The starting design was an antibody Fv modelled against a ribbon-helix-helix antitoxin protein from Capnocytophaga.

Target sequence: MKKIRIVYELKKQIAKEMSVTTQTVEMALAYVYNSEVQQNIRQRAKELLQQEADKVQVDLKTNSNN

Starting design: VH: QVQLVQSGAEVKKPGSSVKVSCKASGGTFGSAQISWVRQAPGQGLEWMGWIIPAAGSTNYAQKFQGRVIITADESSNTAYMELNSLKSEDTAVYYCAKVTMYYVDGGGGTSLVLEDIWGQGTMVTVSS VL: DIVLTQTPLSLPVSLGDQASISCRSSQSILYGNGNYYLHWYLQKPGQSPKLLIYKASNRASGVPDRFSGSGSGTDFTLKISRVEAEDLGVYFCSQFRFFGSETFGAGTKLELK

Here is the predicted structure of the unmutated complex.
């Protein structure tokens, strides 16, 4: 079964942004339906996942300048 | 029904900042997107960014990244656009627009309906 | 970035004429859900813009049926079947998908000959 894996905080954000329930978001992320709203939910999830990936810092450097 | 009322015209010097307000009257922002669009005299429309107050989400046009800050106070139904480091080229009318999308069927089969409401605009003049 | 090119930039008409305004996108704006998020606005002199057509062909609430939108791929058209005085002003096409950035065409001024 296809499923978009995303943390609950981001599911809540999508629900608020689109004025839908978190259950509706869950159904879209599980590819249960394919209406315009469902596709928009999945597109937003893709965008948020990309933003989370962009925040990842592999090399942690300490600021020693003073 | 809902109206967007913007703050009054401003005259600014180069290098300063301006903060324009946009207040919903006769209703709330709801889950709408509040977009900021400017129009220089005799010119076209230029999108600056948006906020979704219900979620706190923002998106800024690349041209304004680092100079524009869009915020909202959901309890007062007011959105704000702050533009920093003003230049004469920033002389424009600044609009806010409430963009609402409605899904007309249940969660299984929906059609998107788009509506908008624009504020009256705020003239910002940047001159030495 | 998506660029919207409107033609013509100025469209002189007589009242009662049919008018046609073109908007061309630099790349396809067909989204994976089969929708074109291409919209049309009218800005009358001294007023804020107002939505006329959303998603290429849907009239906004209160918009007369003499306005129609069409197109696909990269080429979109706004038609006014019979121009009235209140239709004069500047028409903008816009590309906007909710959560995305927004792009406007340069505008087409509909004006009397």
């Amino acid at each position: 079964m296809k499923k978009i894996r995303i943390v609950y905080e981001l599911k809540k954000q999508i629900a608020k942004e689109m004025s839908v329930t978190t259950q509706t978001v869950e159904m879209a992320l599980a590819y249960v339906y394919n209406s315009e709203v469902q596709q928009n939910i999945r597109q937003r999830a893709k965008e948020l996942l990309q933003q989370e990936a962009d925040k990842v810092q592999v090399d942690l450097k300490t600021n020693s300048n003073n | 029904q809902v109206q967007l009322v913007q703050s009054g015209a401003e005259v600014k010097k180069p290098g300063s900042s301006v903060k324009v307000s946009c207040k919903a009257s006769g209703g709330t922002f709801g889950s709408a997107q509040i977009s900021w669009v400017r129009q220089a005299p005799g010119q076209g429309l230029e999108w600056m960014g948006w906020i979704i107050p219900a979620a706190g989400s923002t998106n800024y046009a690349q041209k304004f990244q680092g100079r524009v800050i869009i915020t909202a106070d959901e309890s007062s139904n007011t959105a704000y656009m702050e533009l920093n480091s003003l230049k004469s080229e920033d002389t424009a009318v600044y609009y806010c627009a409430k963009v609402t999308m409605y899904y007309v069927d249940g969660g299984g089969g929906t059609s998107l309906v788009l509506e908008d409401i624009w504020g009256q605009g705020t003239m910002v003049t940047v001159s030495s | 970035d998506i660029v919207l090119t409107q033609t013509p930039l100025s469209l002189p008409v007589s009242l009662g004429d049919q008018a046609s305004i073109s908007c061309r996108s630099s790349q396809s704006i067909l989204y994976g859900n089969g929708n074109y998020y291409l919209h049309w606005y009218l800005q009358k002199p001294g007023q804020s813009p107002k939505l006329l057509i959303y998603k290429a062909s849907n009239r906004a609430s209160g918009v007369p049926d003499r306005f129609s939108g069409s197109g696909s791929g990269t080429d979109f058209t706004l038609k006014i079947s019979r121009v009235e005085a209140e239709d004069l002003g500047v028409y903008f096409c816009s590309q906007f998908r909710f959560f995305g950035s927004e792009t406007f065409g340069a505008g087409t001024k509909l004006e009397l000959k």

Structures and changes in binding were all computed from predicted interfaces, not measured. Numbering runs sequentially along each chain. Binder residues are marked HC (heavy chain) or LC (light chain), and unmarked residues belong to the target.

The Fv sat across two mostly helical stretches. HC Ile52, HC Ala55 and HC Ser57 in CDR-H2 gathered around Glu17, while CDR-H3 lay over Met18, Glu36 and Val37. The light chain followed the helix from Glu36 to Glu47, with salt bridges from LC Lys55 to Glu36 and from LC Arg97 to Glu47. This design was the initial baseline.

The first candidate was HC S31D + Y103F + T110H. HC Ser31 in CDR-H1 had grazed Lys16, Glu17 and Ser19. In CDR-H3, HC Tyr103 had rested against Met18 and Val37, and HC Thr110 against Val37. The candidate ranked far worse, with no reliable pose. The lost hydroxyl, a bulky histidine beside Val37 or an acid near Glu17 could each have contributed.

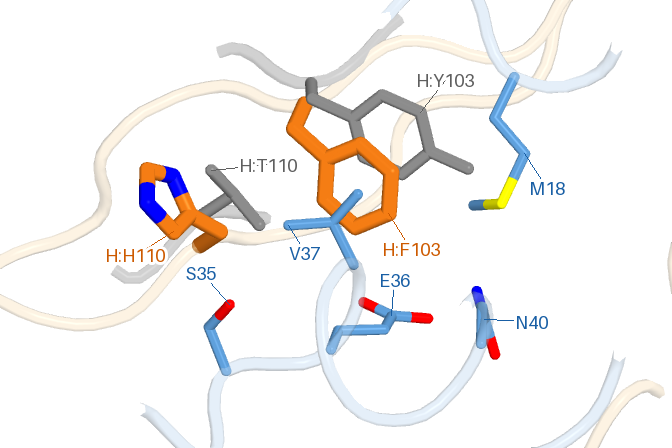
HC Y103F + T110H laid onto the baseline pose near Met18 and Val37, with old side chains gray, new ones orange and target residues blue. Only one of the repeated predictions is pictured each time, with dashes for its possible hydrogen bonds; the text counts only contacts that most of the models share.

Next came HC T110S + L112I with LC N33S. HC Thr110 had touched Val37, while HC Leu112 and CDR-L1's LC Asn33 had leaned on Glu36 and Gln39 respectively, hydrogen-bonding to them through their own backbones. This ranked better and became the baseline. HC Ser110 paired backbone to backbone with Val37, HC Ile112 extended its packing to Val37 and Asn40, and LC Ser33 added a side-chain hydrogen bond to Gln39. HC Tyr103 also reached Val20 and bonded to the Met18 backbone. CDR-H3 seemed to have settled more closely, though no single substitution could be credited.

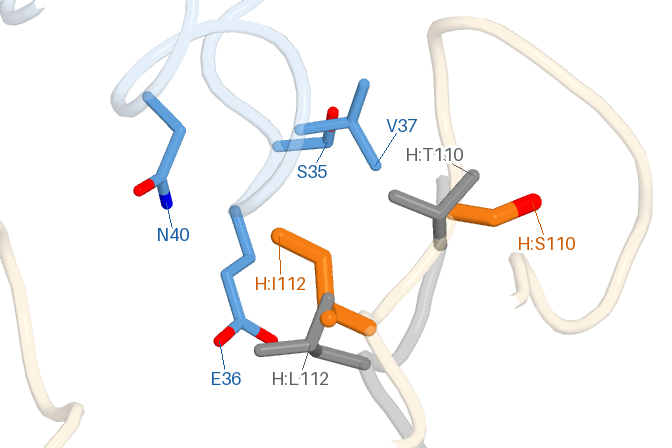
HC L112I + T110S beside Glu36, Val37 and Asn40.

HC G107P replaced a CDR-H3 glycine that only brushed Val37. The ranking improved, and the proline was kept. It made no lasting target contact, and HC Ile112 stopped packing on Val37, so contacts did not explain the gain. Proline restricts the backbone and may have steadied this glycine-rich loop.

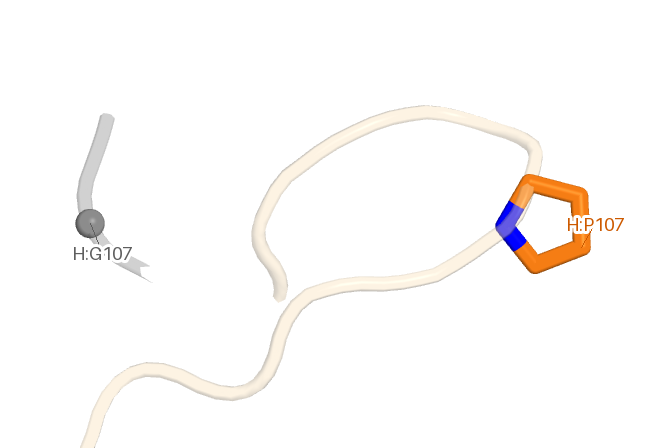
HC G107P, with the old binder laid onto the new pose and no target residue close enough to draw.

HC S111T added a methyl group to a CDR-H3 serine at the fringe of Glu36 and Val37. It ranked about level with the baseline and was not adopted. Threonine touched the same residues just as lightly, suggesting that the methyl had little to pack against.

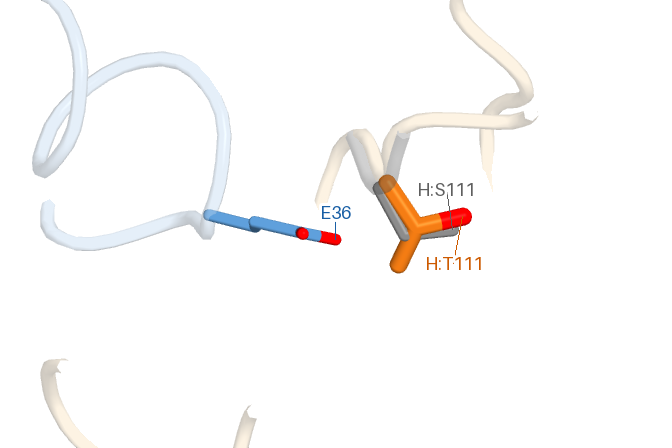
HC S111T near Glu36.

HC I112L was then paired with LC Y37L. HC Ile112 had packed against Glu36 and Asn40, and LC Tyr37 in CDR-L1 had hydrogen-bonded to both. The pair ranked far worse and gave no dependable pose. A leucine side chain cannot supply the tyrosine's hydrogen bonds, but both substitutions affected the same patch, leaving the cause unresolved.

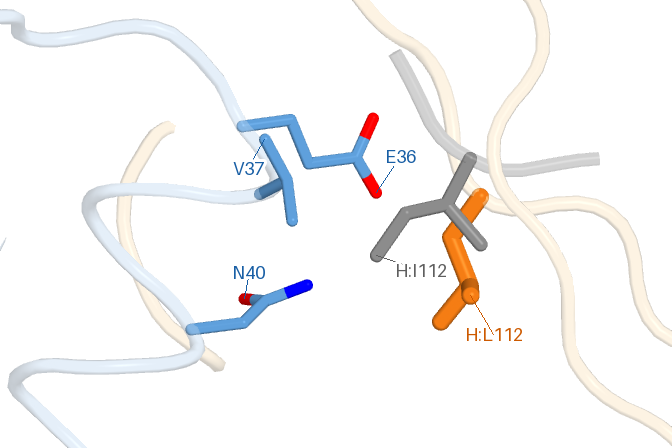
HC I112L beside Glu36, Val37 and Asn40.

HC E115S + D116S removed acidic side chains at the end of CDR-H3, neither in steady contact with the target. The candidate ranked better and took over as the baseline. The serines made no steady contact either. Less negative charge may have suited a site bearing Glu17, Glu36 and Glu47, or the loop's base may have shifted, but the contacts offered no explanation.

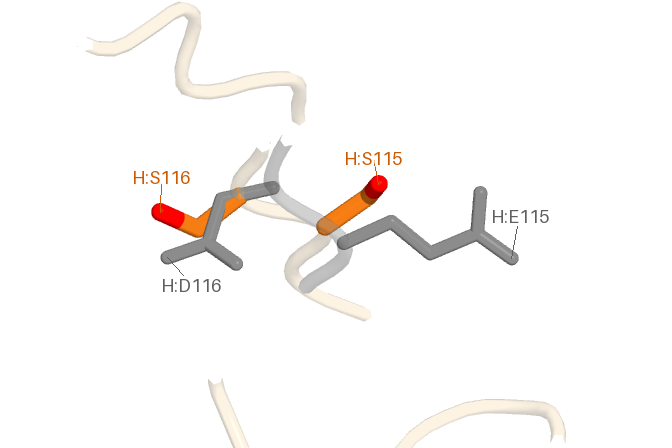
HC E115S + D116S, with no target residue near enough to draw.

HC I112L was next tested alone, restoring the original residue where isoleucine met Glu36 and Asn40. It ranked far worse. Leucine kept its hold on Glu36 but missed Asn40. HC Tyr103 gave up Val20 and the Met18 backbone, bonding to Asn40 instead, and HC Ser110 lost its backbone bond to Val37. Isoleucine branches closer to the backbone than leucine does, and that shape probably helped position the surrounding loop.

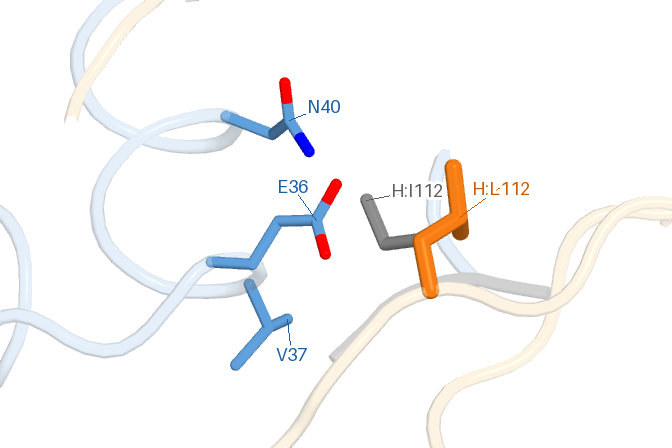
HC I112L alone, beside Glu36, Val37 and Asn40.

Another candidate combined HC I112D with LC Y31T + F99Q. HC Ile112 had covered Glu36 and Asn40. LC Tyr31 in CDR-L1 had lain against Gln39 and Gln43, bonding to the Gln39 backbone, and LC Phe99 in CDR-L3 had nestled among Glu17, Met18 and Arg44. The result ranked far worse, and no pose could be trusted. Removing so much nonpolar surface while placing an acid beside Glu36 was a plausible cause.

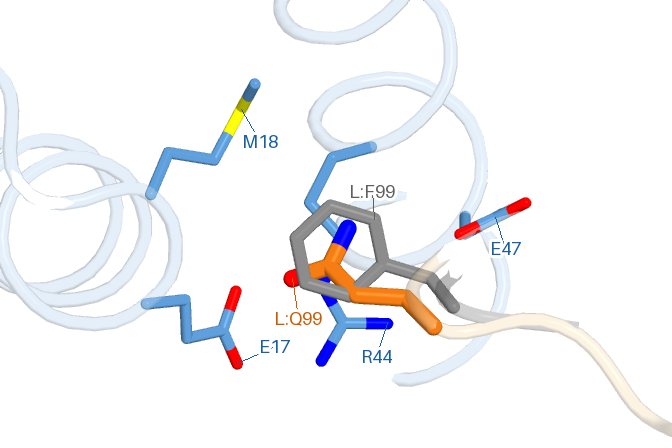
LC F99Q laid onto the baseline pose among Glu17, Met18, Arg44 and Glu47.

HC S31D + G108L + I112Y altered light contacts from HC Ser31 to Lys16, Glu17 and Ser19 and from HC Gly108 to Ser35, along with HC Ile112's packing on Glu36 and Asn40. It ranked far below the baseline. HC Asp31 gained a hydrogen bond to Ser19, but HC Leu108 found no steady partner, and HC Tyr112 lost Asn40 and the backbone bond to Glu36. HC Met101 and HC Tyr103 both came off Met18. The larger side chains may have displaced CDR-H3.

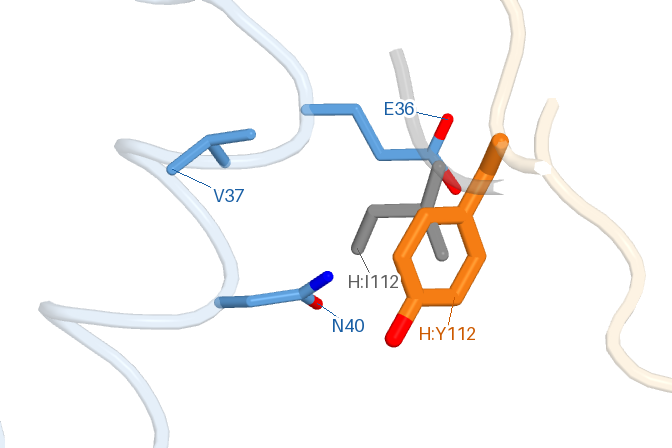
HC I112Y beside Glu36, Val37 and Asn40.

HC S31R with LC R97W changed the same peripheral serine and the CDR-L3 arginine that paired with Glu47. The ranking hardly moved, and the baseline stood. HC Arg31 rested on Ser19, while LC Trp97 spread over Asn40, Gln43 and Glu47 and hydrogen-bonded to Asn40. These gains perhaps offset the loss of the salt bridge and of LC Tyr31's bond to the Gln39 backbone.

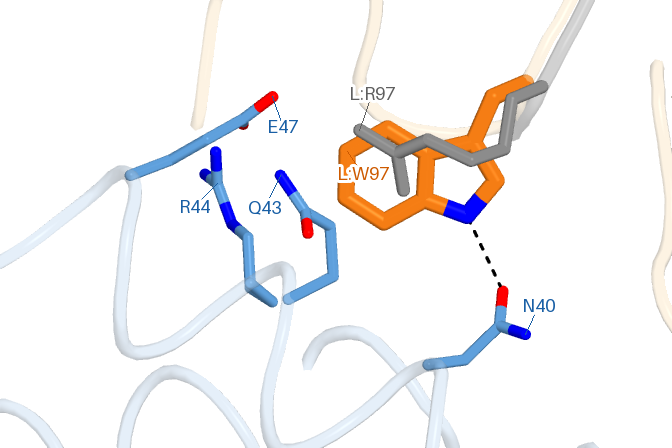
LC R97W beside Asn40, Gln43, Arg44 and Glu47.

HC I112F put an aromatic ring where isoleucine lay against Glu36 and Asn40. This candidate ranked far worse. Phenylalanine retained the Glu36 contacts but not Asn40. HC Met101 left Met18, and HC Tyr103 lost Val20 and its bond to the Met18 backbone. As with leucine, hydrophobicity was apparently insufficient without the right shape.

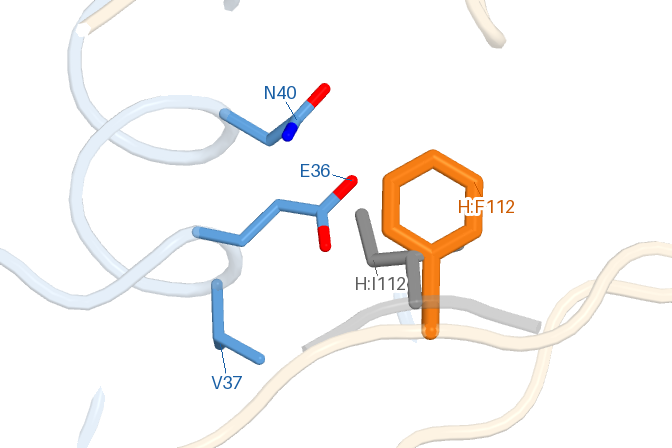
HC I112F beside Glu36, Val37 and Asn40.

HC Y103N shortened the CDR-H3 residue that packed on Met18, Val20 and Val37 and bonded to the Met18 backbone. A far worse ranking followed. Asparagine preserved that bond but packed only on Val37. HC Asp105 and HC Pro107 reached Thr24 and Tyr33 respectively, while HC Met101 left Met18 and HC Ser110 lost its backbone pairing with Glu36 and Val37. Without a ring to fill the hydrophobic patch, the loop appeared to rearrange.

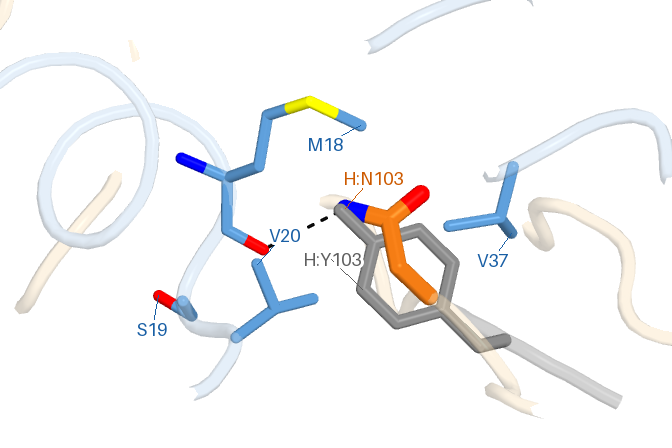
HC Y103N among Met18, Ser19, Val20 and Val37.

HC Y103P + G109V with LC Y37V replaced that same tyrosine, a CDR-H3 glycine skimming Ser35, and the light-chain tyrosine bonded to Glu36 and Asn40. The combination ranked far worse, without a credible pose. Neither proline nor valine offers tyrosine's reach or hydroxyl, and valine in place of glycine may also have strained the loop.

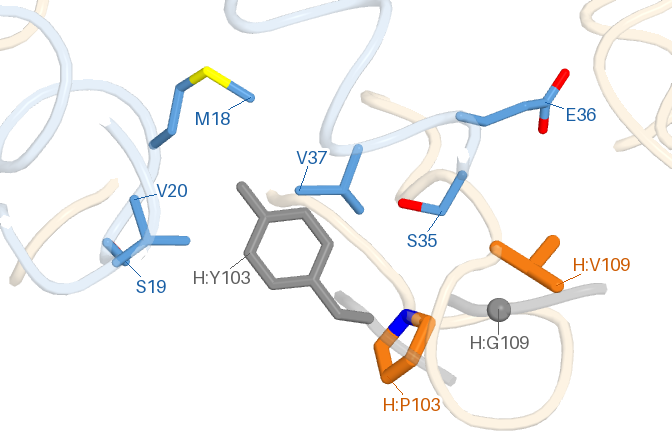
HC Y103P + G109V near Met18, Val20, Ser35 and Val37.

HC Y103W enlarged the ring that sat among Met18, Val20 and Val37 and bonded to the Met18 backbone. It ranked worse, though less severely than asparagine had. Tryptophan kept the packing and added Asn40, but the hydrogen bond disappeared, as did HC Ser110's backbone pairing with Glu36 and Val37. The site seemed to favor an aromatic ring of tyrosine's size, carrying a well-placed donor.

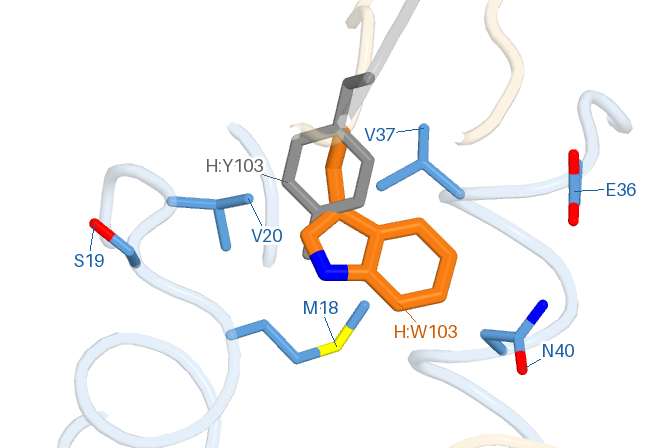
HC Y103W among Met18, Val20, Val37 and Asn40.

In HC S31A + S57M + M101I, the outgoing HC Ser31 had made glancing contacts around Glu17, HC Ser57 had hydrogen-bonded to Glu17, and HC Met101 in CDR-H3 had packed on Met18. The candidate ranked far worse and yielded no convincing pose. Methionine could not replace the serine hydroxyl, and the shorter isoleucine may have fallen short of Met18, although neither effect was isolated.

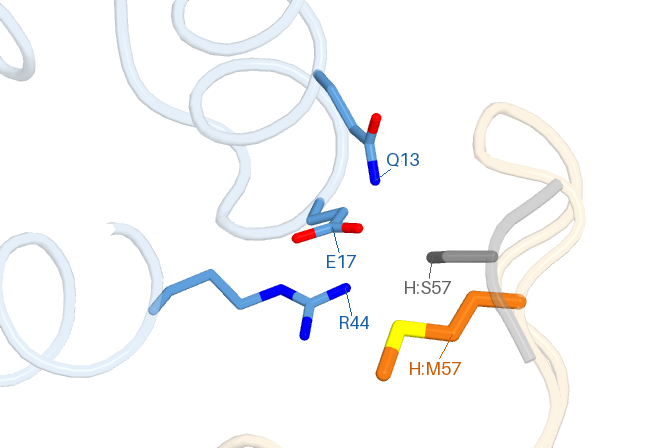
HC S57M near Gln13, Glu17 and Arg44.

LC R97K + F99Y made conservative substitutions in CDR-L3, where arginine had paired with Glu47 and phenylalanine had packed against Glu17, Met18 and Arg44. This ranked far worse, with the pose left uncertain. Since LC Arg97 had been replaced in another candidate without a net penalty, crowding by the added hydroxyl was one suspect, but lysine's shorter reach could also have mattered.

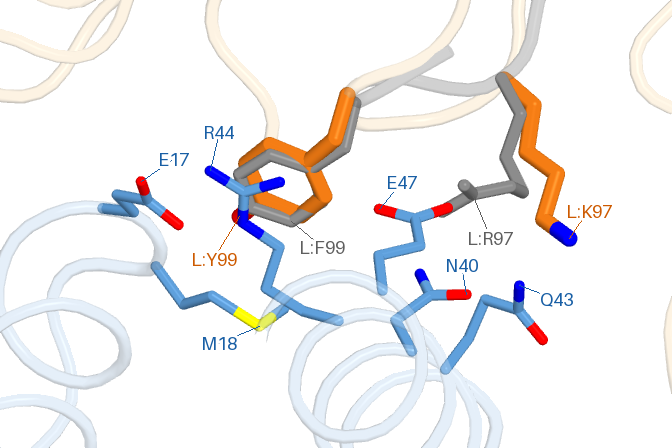
LC R97K + F99Y near Glu17, Met18, Arg44 and Glu47.

HC G109R + I112T with LC Y31S changed the glycine near Ser35, the isoleucine on Glu36 and Asn40, and the tyrosine along Gln39 and Gln43. It ranked far worse than the baseline. HC Arg109 bonded to Ser35 through its own backbone, and HC Thr112 added a hydrogen bond to Glu36 but lost Asn40. LC Ser31 had no steady contact, HC Met101 left Met18, and HC Ser110's backbone pairing with Glu36 and Val37 vanished. The new polar contacts apparently could not make up for those losses.

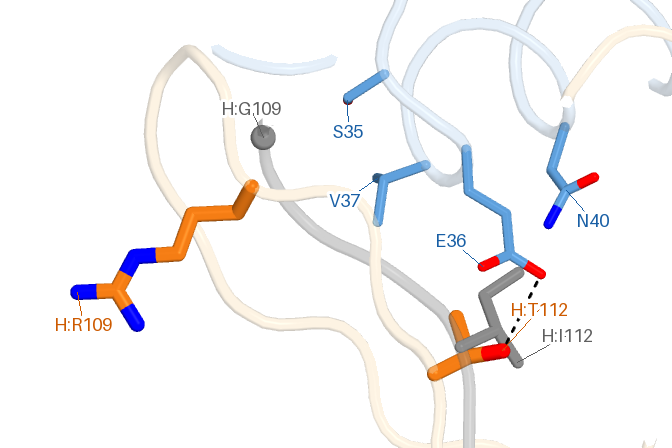
HC G109R + I112T beside Ser35, Glu36, Val37 and Asn40.

The best design overall carried HC G107P + T110S + L112I + E115S + D116S and LC N33S. It ranked far better than the start, and its predicted interface was moderately confident.

Final design: VH: QVQLVQSGAEVKKPGSSVKVSCKASGGTFGSAQISWVRQAPGQGLEWMGWIIPAAGSTNYAQKFQGRVIITADESSNTAYMELNSLKSEDTAVYYCAKVTMYYVDGPGGSSIVLSSIWGQGTMVTVSS VL: DIVLTQTPLSLPVSLGDQASISCRSSQSILYGSGNYYLHWYLQKPGQSPKLLIYKASNRASGVPDRFSGSGSGTDFTLKISRVEAEDLGVYFCSQFRFFGSETFGAGTKLELK

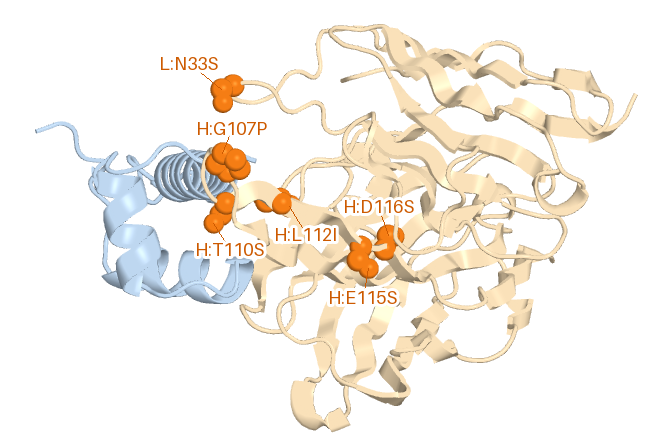
The final complex, with the target pale blue, the binder pale orange and side chains that differ from the start as orange spheres.

For this target, the predictions favored a closely seated CDR-H3, with the clearest preferences at HC Tyr103 and HC Ile112. The tyrosine both covered Met18, Val20 and Val37 and bonded to the Met18 backbone, while the compact, branched isoleucine fitted against Glu36 and Asn40. HC Ser110 laid its backbone along Glu36 and Val37. Away from the contacts, the predictions preferred HC Pro107 and neutral serines at the loop's end.

Support came from polar partners (HC Ser57 for Glu17, LC Ser33 for Gln39, LC Tyr37 for Glu36 and Asn40), positive charges facing the glutamates (LC Lys55 and LC Arg97), and packing by HC Met101, LC Tyr31 and LC Phe99. None of these was tested alone. The predictions argued against resizing HC Tyr103, reshaping HC Ile112 even to leucine, and gaining peripheral contacts at the cost of those on Met18 and Val37.